# Designing an antibody Fv against a Nocardia VbhA antitoxin domain

The starting design is an antibody Fv, paired heavy and light variable domains, set against helices of an antitoxin VbhA domain-containing protein from Nocardia.

Target: MTEPLPISEEFPDLFDGVPEQEQEAVVQVLASHRLDGMTLTREIVAEAIGYATGELSEAEYDQRVADRAATERG

Starting design: VH: EVQLVQSGAEVKKPGESLRISCKGSGYSFSYALFSWVRQMPGKGLEWMGRILLDDSETNYSPSFQGHVTLSADKSISTAYLQWSSLKASDTAIYYCARLDGVNIRPSQSWGQGTLVTVSS VL: DIQMTQSPSSLSASVGDRVTITCRASQSISYFVNWYQQKPGKAPKLLIYATNFLQSGVPSRFSGRLSGTDFTLTISSLQPEDFATYYCQQIFSLPRTFGQGTKVEIK

Predicted starting complex, target first:
Amino acid sequence: MTEPLPISEEFPDLFDGVPEQEQEAVVQVLASHRLDGMTLTREIVAEAIGYATGELSEAEYDQRVADRAATERG
Amino acid sequence: EVQLVQSGAEVKKPGESLRISCKGSGYSFSYALFSWVRQMPGKGLEWMGRILLDDSETNYSPSFQGHVTLSADKSISTAYLQWSSLKASDTAIYYCARLDGVNIRPSQSWGQGTLVTVSS
Amino acid sequence: DIQMTQSPSSLSASVGDRVTITCRASQSISYFVNWYQQKPGKAPKLLIYATNFLQSGVPSRFSGRLSGTDFTLTISSLQPEDFATYYCQQIFSLPRTFGQGTKVEIK
Repeated sequence: MTEPLPISEEFPDLFDGVPEQEQEAVVQVLASHRLDGMTLTREIVAEAIGYATGELSEAEYDQRVADRAATERG
Repeated sequence: EVQLVQSGAEVKKPGESLRISCKGSGYSFSYALFSWVRQMPGKGLEWMGRILLDDSETNYSPSFQGHVTLSADKSISTAYLQWSSLKASDTAIYYCARLDGVNIRPSQSWGQGTLVTVSS
Repeated sequence: DIQMTQSPSSLSASVGDRVTITCRASQSISYFVNWYQQKPGKAPKLLIYATNFLQSGVPSRFSGRLSGTDFTLTISSLQPEDFATYYCQQIFSLPRTFGQGTKVEIK
């Protein structure tokens, strides 16, 4: 089985300056979602990076996820 | 928090058809993923297949391919598991599980399980 | 299909013990393993996603690790509510496959 292109190679600018540990965490979790067939958008990746690096708090990230879900429904 | 409610227990005979359901409460996501898991009496968990709510894309375990059908109605956030012809070996508890959207902090909900008993 | 060989099949432990459960993949699958807890009469519960990410609400005494094709679930200090059956599941390829389960019993 061939692994899909790493997310960090699909959105290389979003990972500029992201420490290796946080980059690996983001790639690891989001790649698992993509193997389930879920679509990764640039916004999704950026928000995940923001949470992983501490730029977004847990509460702020949860609100972004909820807002994204609401937008997709409407 | 999302809750999954499965349809009630069923007692059936071999050869009969059956459809069981798994309904999510609260808001639904356009790309929610529903999985079905079988647990035969006293046995472990078996992955049966999954369906993406968005476009009804399915994938089945080879053990269940051709024996069951997965479907969904996204307007009511409901996934279905269906047999056209039940076998006695289908006696088991069937769980649905839902992964809501893409989230770096994973969250998965499970239904309470549906007991299906197939006996002559 | 990818087989997940889980060991041990059961173990007995006391409250406070460190417990380790191992799941070996039949091929390299990177970090694509989930861990589940199931109590009698209840649905399974996702504990750990993609090797080492705890689901919200899961206590930090649970942790996961990968070495080669061996995945481990560790409970650092077993609590009374942790007596259950634990399953690994590979999420690398379709079809998904579970390990056979490990029953953790009170000693």

Numbering is sequential along each chain. Binder residues are marked heavy or light; all others are the target's. The heavy CDR-H3 loop places heavy Ile104 among Val26, Val29, Ala48, Tyr51 and Tyr61, while heavy Arg105 forms salt bridges with Glu58 and Asp62. The light chain lines the helix from Ala25 to Asp36, and CDR-H1 reaches Glu72.

All structures and outcomes here are computed, not measured, and real binding may differ. Each trial is compared with the parent sequence, the best design up to that point.

## Trial 1

Is binding lost with heavy Leu33Ile and heavy Arg105Glu?

Result: Yes, predicted binding declines sharply. In the parent, heavy Leu33 rests on Asp36 and Met38, and heavy Arg105 pairs with Glu58 and Asp62. The variant has no reliable pose. Glutamate would probably repel those two acids, although either substitution could contribute.

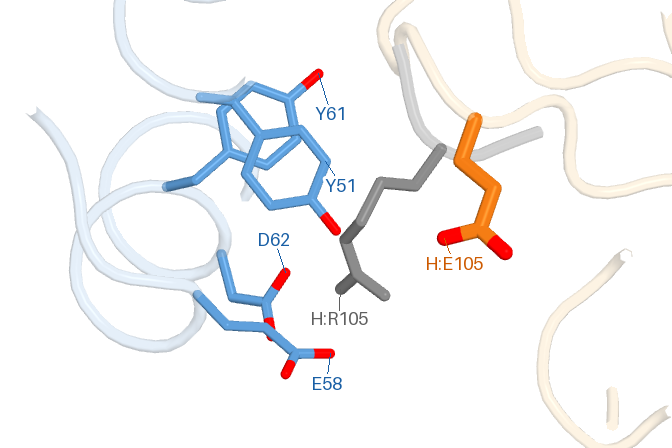
Heavy Arg105Glu, old side chain gray and new orange, with the target's Tyr51, Glu58, Tyr61 and Asp62 in blue. Each close-up shows one of several predicted models, with close polar atoms joined by dashes; the text goes by what most predictions agree on, which may be fewer bonds.

## Trial 2

Is binding to the target preserved in the light Phe92Tyr variant?

Result: Yes, it is predicted to be essentially preserved. The phenylalanine lies against Met1, whereas the tyrosine only grazes Leu35, and heavy Ser30 loses its hydrogen bond to Glu72. The Met1 contact seems to matter little. The parent sequence stays.

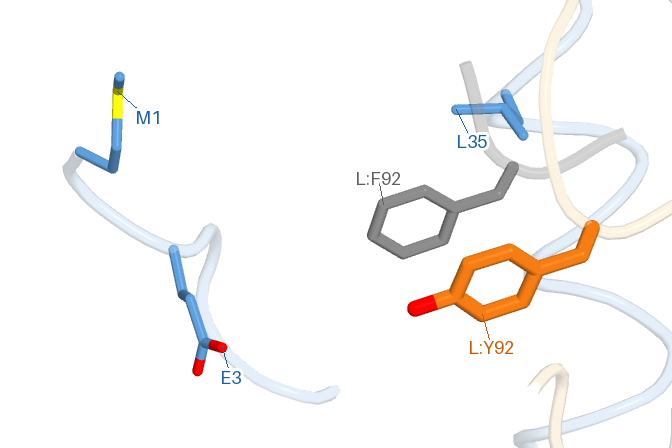
Light Phe92Tyr with the target's Met1, Glu3 and Leu35.

## Trial 3

Are heavy Gly101Leu and light Tyr31Phe expected to increase affinity for the target?

Result: Yes, an increase is expected, and both enter the parent sequence. Where glycine hardly reaches the target, heavy Leu101 packs against His33, Asp36 and Met38, while heavy Leu99 and Val102 give up contacts there. Light Phe31 keeps Gln28 and adds Ala31, and heavy Arg50 gains a salt bridge to Asp36. Fuller nonpolar packing may explain the gain, but the credit cannot be divided.

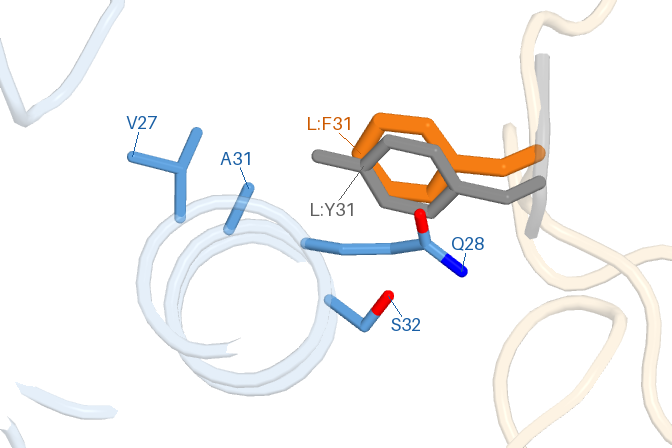
Light Tyr31Phe with the target's Val27, Gln28, Ala31 and Ser32.

## Trial 4

Is binding lost with heavy Tyr31Asn and heavy Leu101Val?

Result: Yes, modelled binding declines. Asparagine scarcely reaches Glu72, on which the tyrosine rests. Valine keeps Met38 but loses His33 and Asp36, and the salt bridge from heavy Arg50 disappears. Both replacements are shorter, so either may leave a gap.

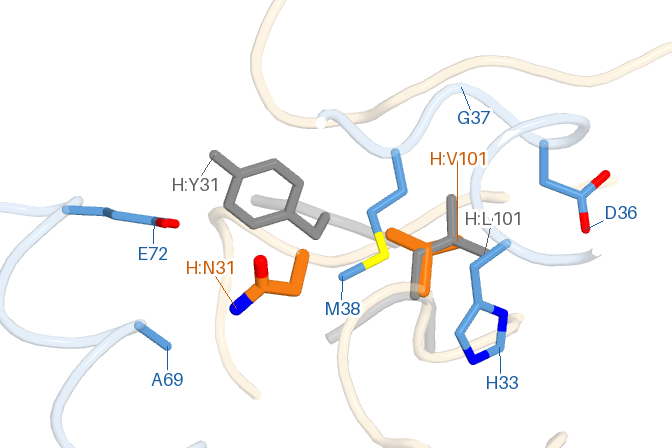
Heavy Leu101Val and Tyr31Asn with the target's His33, Asp36, Met38 and Glu72.

## Trial 5

Is binding to the target preserved in the light Ala50His variant?

Result: No, predicted binding is greatly reduced. Light Ala50 sits close enough to the helix for its backbone to hydrogen-bond with Gln28. With histidine, no dependable pose emerges. A rigid, polar ring may fit poorly in this space.

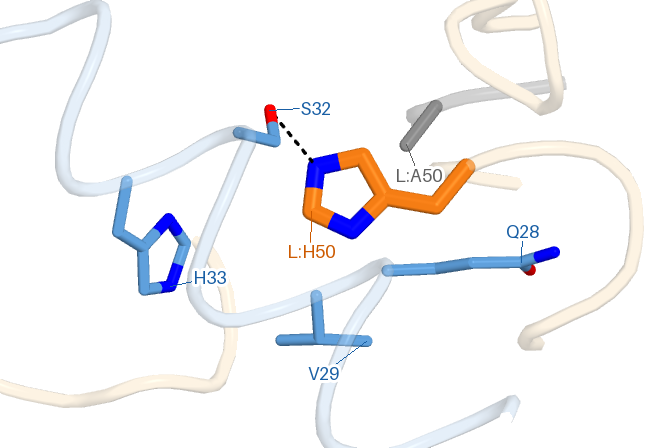
Light Ala50His with the target's Gln28, Val29, Ser32 and His33.

## Trial 6

Are heavy Ser30Tyr and light Phe31Leu expected to increase affinity?

Result: No; a decrease is expected. Heavy position 30 trades a faint contact with Glu72 for packing against Arg73. Light Leu31 retains Gln28 but loses Ala31, perhaps because it covers less helix than a ring does. This pair alone cannot show which change is responsible.

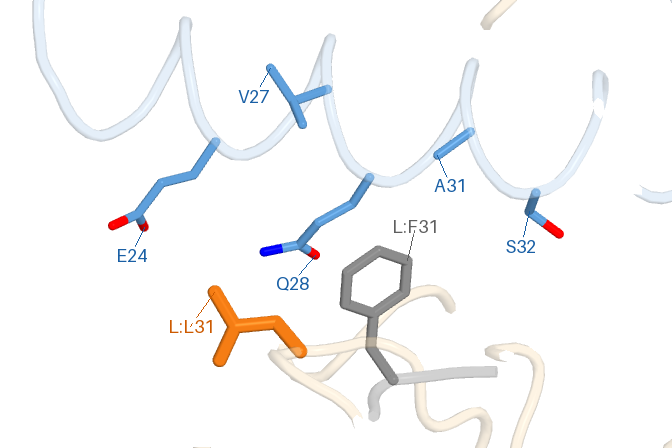
Light Phe31Leu with the target's Val27, Gln28, Ala31 and Ser32.

## Trial 7

Is binding lost with heavy Val102Gly?

Result: No, binding is predicted to improve, and heavy Gly102 joins the parent sequence. Valine's packing against Val65 gives way to a backbone hydrogen bond with Arg68. Several other contacts go, including the bond from the heavy Asn103 backbone to His33. Glycine allows backbone angles that valine resists, which may let CDR-H3 settle more comfortably.

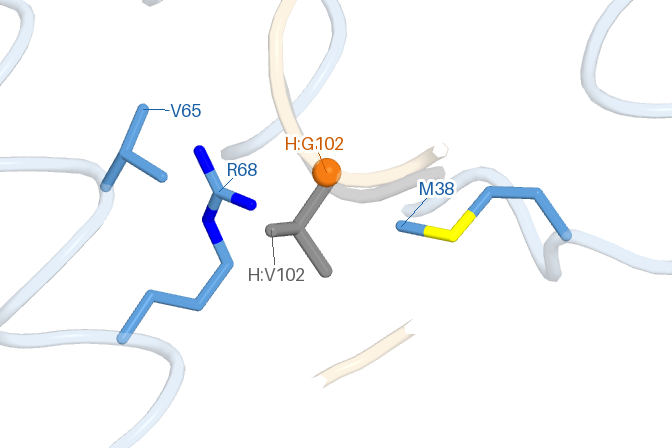
Heavy Val102Gly with the target's Met38, Val65 and Arg68.

## Trial 8

Is binding to the target preserved with heavy Arg50Pro and heavy Leu101Phe?

Result: No, computed binding falls steeply. In the parent, both residues touch Asp36, and the leucine also meets His33 and Met38. The variant cannot be placed with confidence. Proline could distort the strand leading into CDR-H2, phenylalanine could crowd the leucine's site, or both.

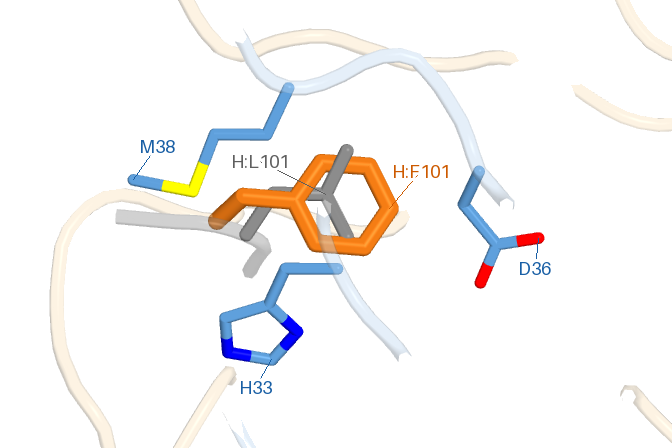
Heavy Leu101Phe with the target's His33, Asp36 and Met38.

## Trial 9

Are light Tyr49Pro and light Ala50Leu expected to increase affinity?

Result: No; little change is expected, and neither is kept. Light Tyr49, a framework residue, covers Val29, Ser32 and His33 and hydrogen-bonds to the last; proline makes no lasting contact. Light Leu50 swaps the backbone bond to Gln28 for packing on Gln28, Val29 and Ser32. It plausibly fills in for the missing ring, so position 50 can accept a larger residue, at least in this pairing.

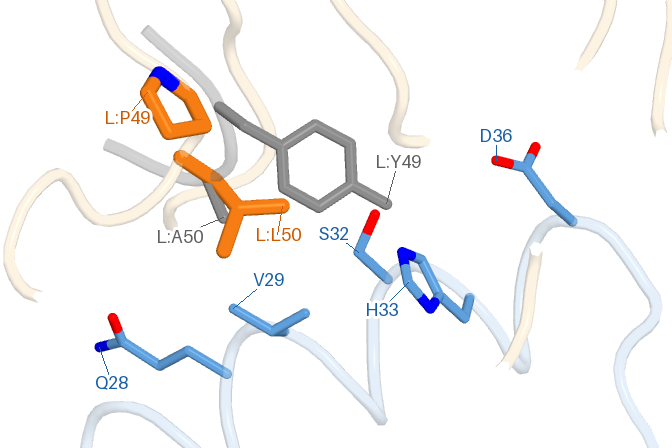
Light Ala50Leu and Tyr49Pro with the target's Gln28, Val29, Ser32 and His33.

## Trial 10

Is binding lost with heavy Ser30Thr and heavy Asn103Thr?

Result: No, the prediction is a gain, and both are carried forward. Heavy Ser30 simply leans on Ala69, whereas threonine hydrogen-bonds to that residue's backbone and to Glu72. Heavy Thr103 replaces asparagine's glancing contacts with packing on Val65 and a backbone bond to His33. Heavy Arg105 also settles against Tyr61 and Asp62. Threonine offers both a hydroxyl and a methyl group, which may suit these mixed surfaces, though neither substitution is tested alone.

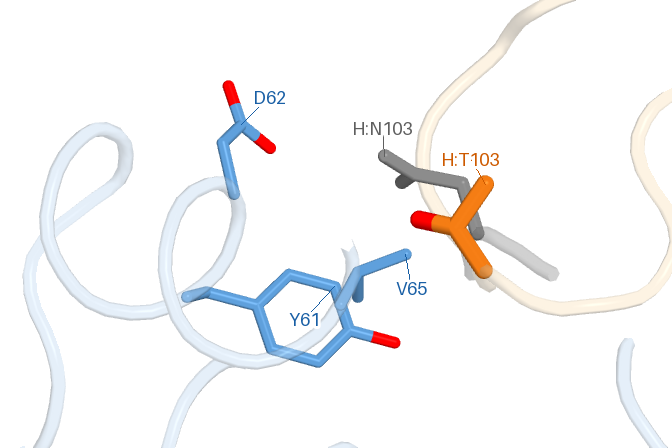
Heavy Asn103Thr with the target's Tyr61, Asp62 and Val65.

## Trial 11

Is binding to the target preserved with heavy Ile104Glu and light Phe92Ser?

Result: No, a large reduction is predicted, with no trustworthy pose. Heavy Ile104 occupies a pocket of Val29, Leu30, Ala48, Tyr51 and Tyr61, while light Phe92 touches Met1 and Glu3. Burying a charge in that hydrophobic pocket is the likelier cause, though the lost ring may contribute.

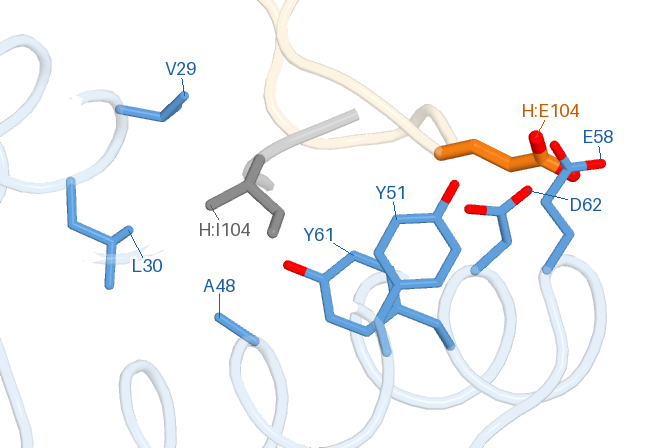
Heavy Ile104Glu, laid onto the earlier design's pose, with the target's Val29, Leu30, Ala48, Tyr51 and Tyr61.

## Trial 12

Is light Phe53Leu expected to increase affinity?

Result: Yes, an increase is expected, and light Leu53 enters the parent sequence. Phenylalanine touches Ala25, Gln28 and Val29, but leucine keeps only Ala25, and heavy Thr103 loses its backbone bond to His33. The contacts do not explain this improvement.

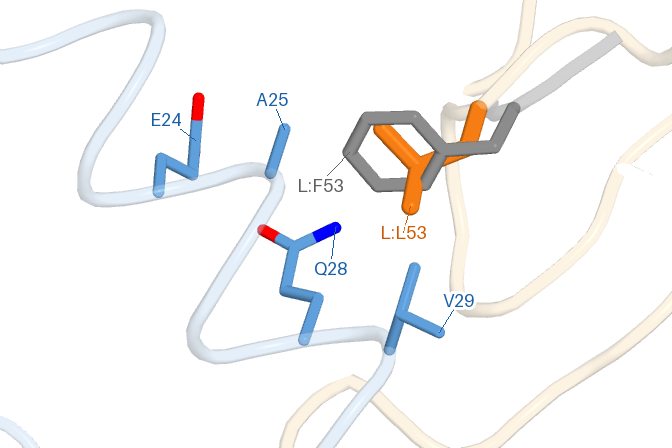
Light Phe53Leu with the target's Ala25, Gln28 and Val29.

## Trial 13

Is binding lost with light Ser30Asp?

Result: No, modelled binding is preserved, and the parent sequence stands. Serine only brushes Glu3, and aspartate has no consistent partner. The position seems too peripheral for the added charge to matter.

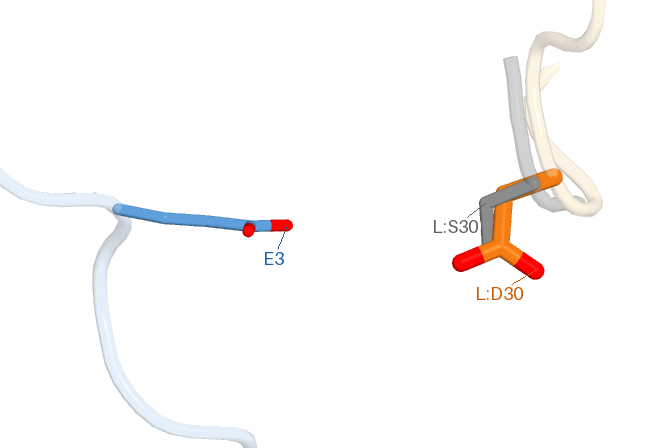
Light Ser30Asp with the target's Glu3.

## Trial 14

Is binding to the target preserved with light Phe31Leu alone?

Result: No, predicted binding is reduced. The ring spans Gln28 and Ala31, whereas leucine only skims Gln28. Light Ala50 also loses Gln28, and light Leu53 loses Ala25. The ring appears to steady neighbouring light-chain contacts, and its removal may account for the decline in trial 6 too.

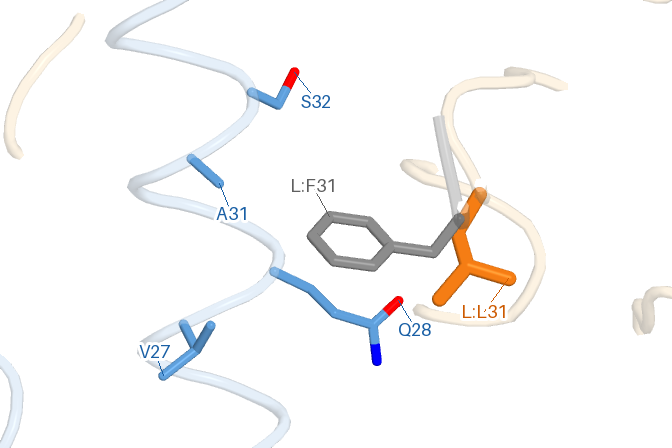
Light Phe31Leu with the target's Val27, Gln28, Ala31 and Ser32.

## Trial 15

Is heavy Ile104Trp expected to increase affinity?

Result: No; a large decrease is expected. Tryptophan keeps isoleucine's pocket contacts and adds Ala25, Val26 and Ala52. Its neighbours shift, however: heavy Thr103 regains its bond to His33 but leaves Val65, heavy Leu101 loses its backbone bond to His33, and heavy Arg105 stops packing on Glu58. The bulky ring probably displaces the loop, so touching more residues need not mean fitting better.

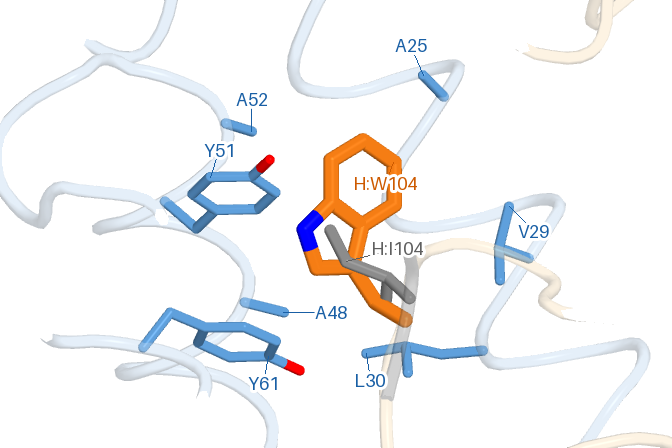
Heavy Ile104Trp with the target's Ala25, Val29, Leu30, Ala48, Tyr51, Ala52 and Tyr61.

## Trial 16

Is binding lost with heavy Ser28Gly?

Result: No, computed binding is about the same, and the substitution is not kept. Serine's marginal contact with Arg73 disappears, while the backbone of heavy Phe29 gains a hydrogen bond to that residue. The serine side chain appears dispensable.

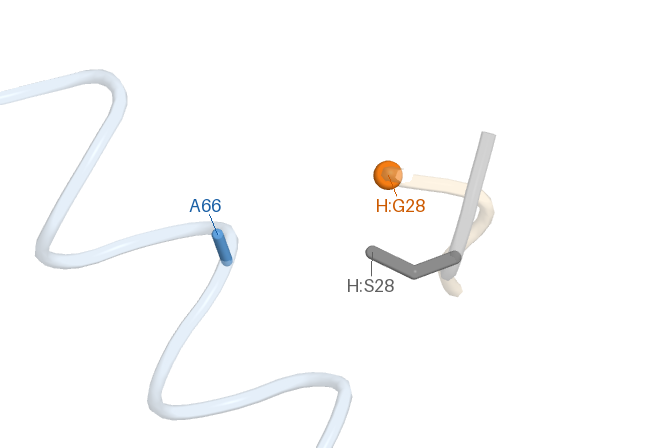
Heavy Ser28Gly with the target's Ala66.

## Trial 17

Is binding to the target preserved with heavy Arg50His and heavy Arg105Lys?

Result: Yes, it is predicted to be essentially preserved, so the parent sequence stays. Both residues at heavy position 50 just graze Asp36. Heavy Lys105 reproduces arginine's packing on Tyr51 and Tyr61 and its salt bridges to Glu58 and Asp62. A long, positive side chain seems to be what counts.

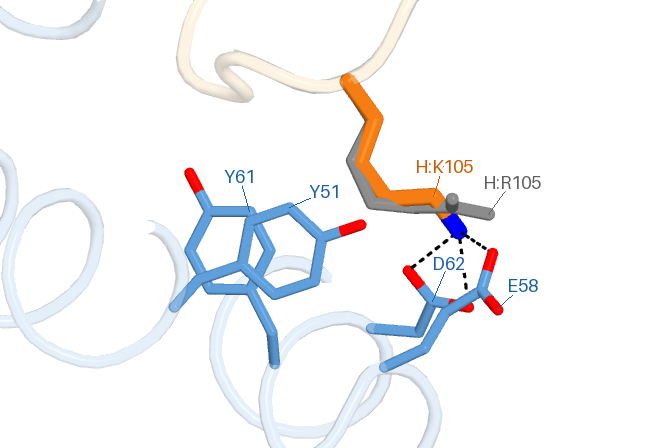
Heavy Arg105Lys with the target's Tyr51, Glu58, Tyr61 and Asp62.

## Trial 18

Is light Ile91Leu expected to increase affinity?

Result: No; a decrease is expected. Isoleucine lightly touches Ser32 and Leu35, and leucine only Leu35. So small a contact change does not explain the decline; the different branching might disturb packing within the Fv.

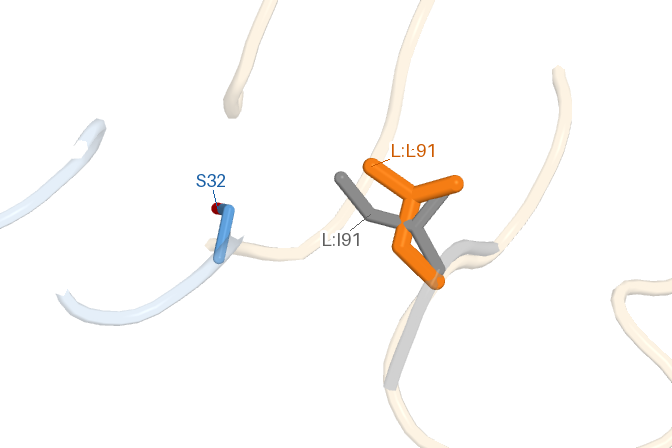
Light Ile91Leu with the target's Ser32.

## The final design

The best design overall comes from trial 12. It carries heavy Ser30Thr, Gly101Leu, Val102Gly and Asn103Thr, with light Tyr31Phe and Phe53Leu. Its modelled interface is confident, and it is predicted to bind far better than the starting design.

Final design: VH: EVQLVQSGAEVKKPGESLRISCKGSGYSFTYALFSWVRQMPGKGLEWMGRILLDDSETNYSPSFQGHVTLSADKSISTAYLQWSSLKASDTAIYYCARLDLGTIRPSQSWGQGTLVTVSS VL: DIQMTQSPSSLSASVGDRVTITCRASQSISFFVNWYQQKPGKAPKLLIYATNLLQSGVPSRFSGRLSGTDFTLTISSLQPEDFATYYCQQIFSLPRTFGQGTKVEIK

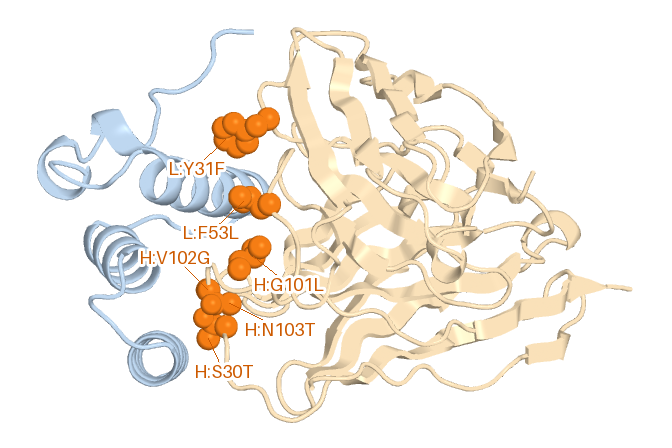
The whole final complex, target pale blue and binder pale orange, with side chains that differ from the start as orange spheres.

## What this target wants from a binder

The predictions favor an interface centred on CDR-H3. The pocket between Val29, Leu30, Ala48, Tyr51 and Tyr61 suits a medium-sized hydrophobic residue, heavy Ile104, and Glu58 and Asp62 suit arginine or lysine at heavy 105. Glycine is favored at heavy 102, near Arg68. With less certainty, since each arrives in a pair, so are heavy Leu101 against His33, Asp36 and Met38, heavy Thr103 against Val65, and heavy Thr30 beside Glu72.

On the light chain, the predictions favor phenylalanine at 31 over Gln28 and Ala31, leucine at 53 by Ala25, and isoleucine at 91. Light Phe32 and Tyr49 cover more of that helix, and light Arg96 pairs with Asp36. Heavy 28 and light 30 tolerate the changes tried.

The predictions argue against tryptophan at heavy 104, histidine at light 50, and leucine at light 31 or 91. Glutamate at heavy 104 or 105, proline at heavy 50, and valine or phenylalanine at heavy 101 are also best avoided, though each is tested only alongside another substitution.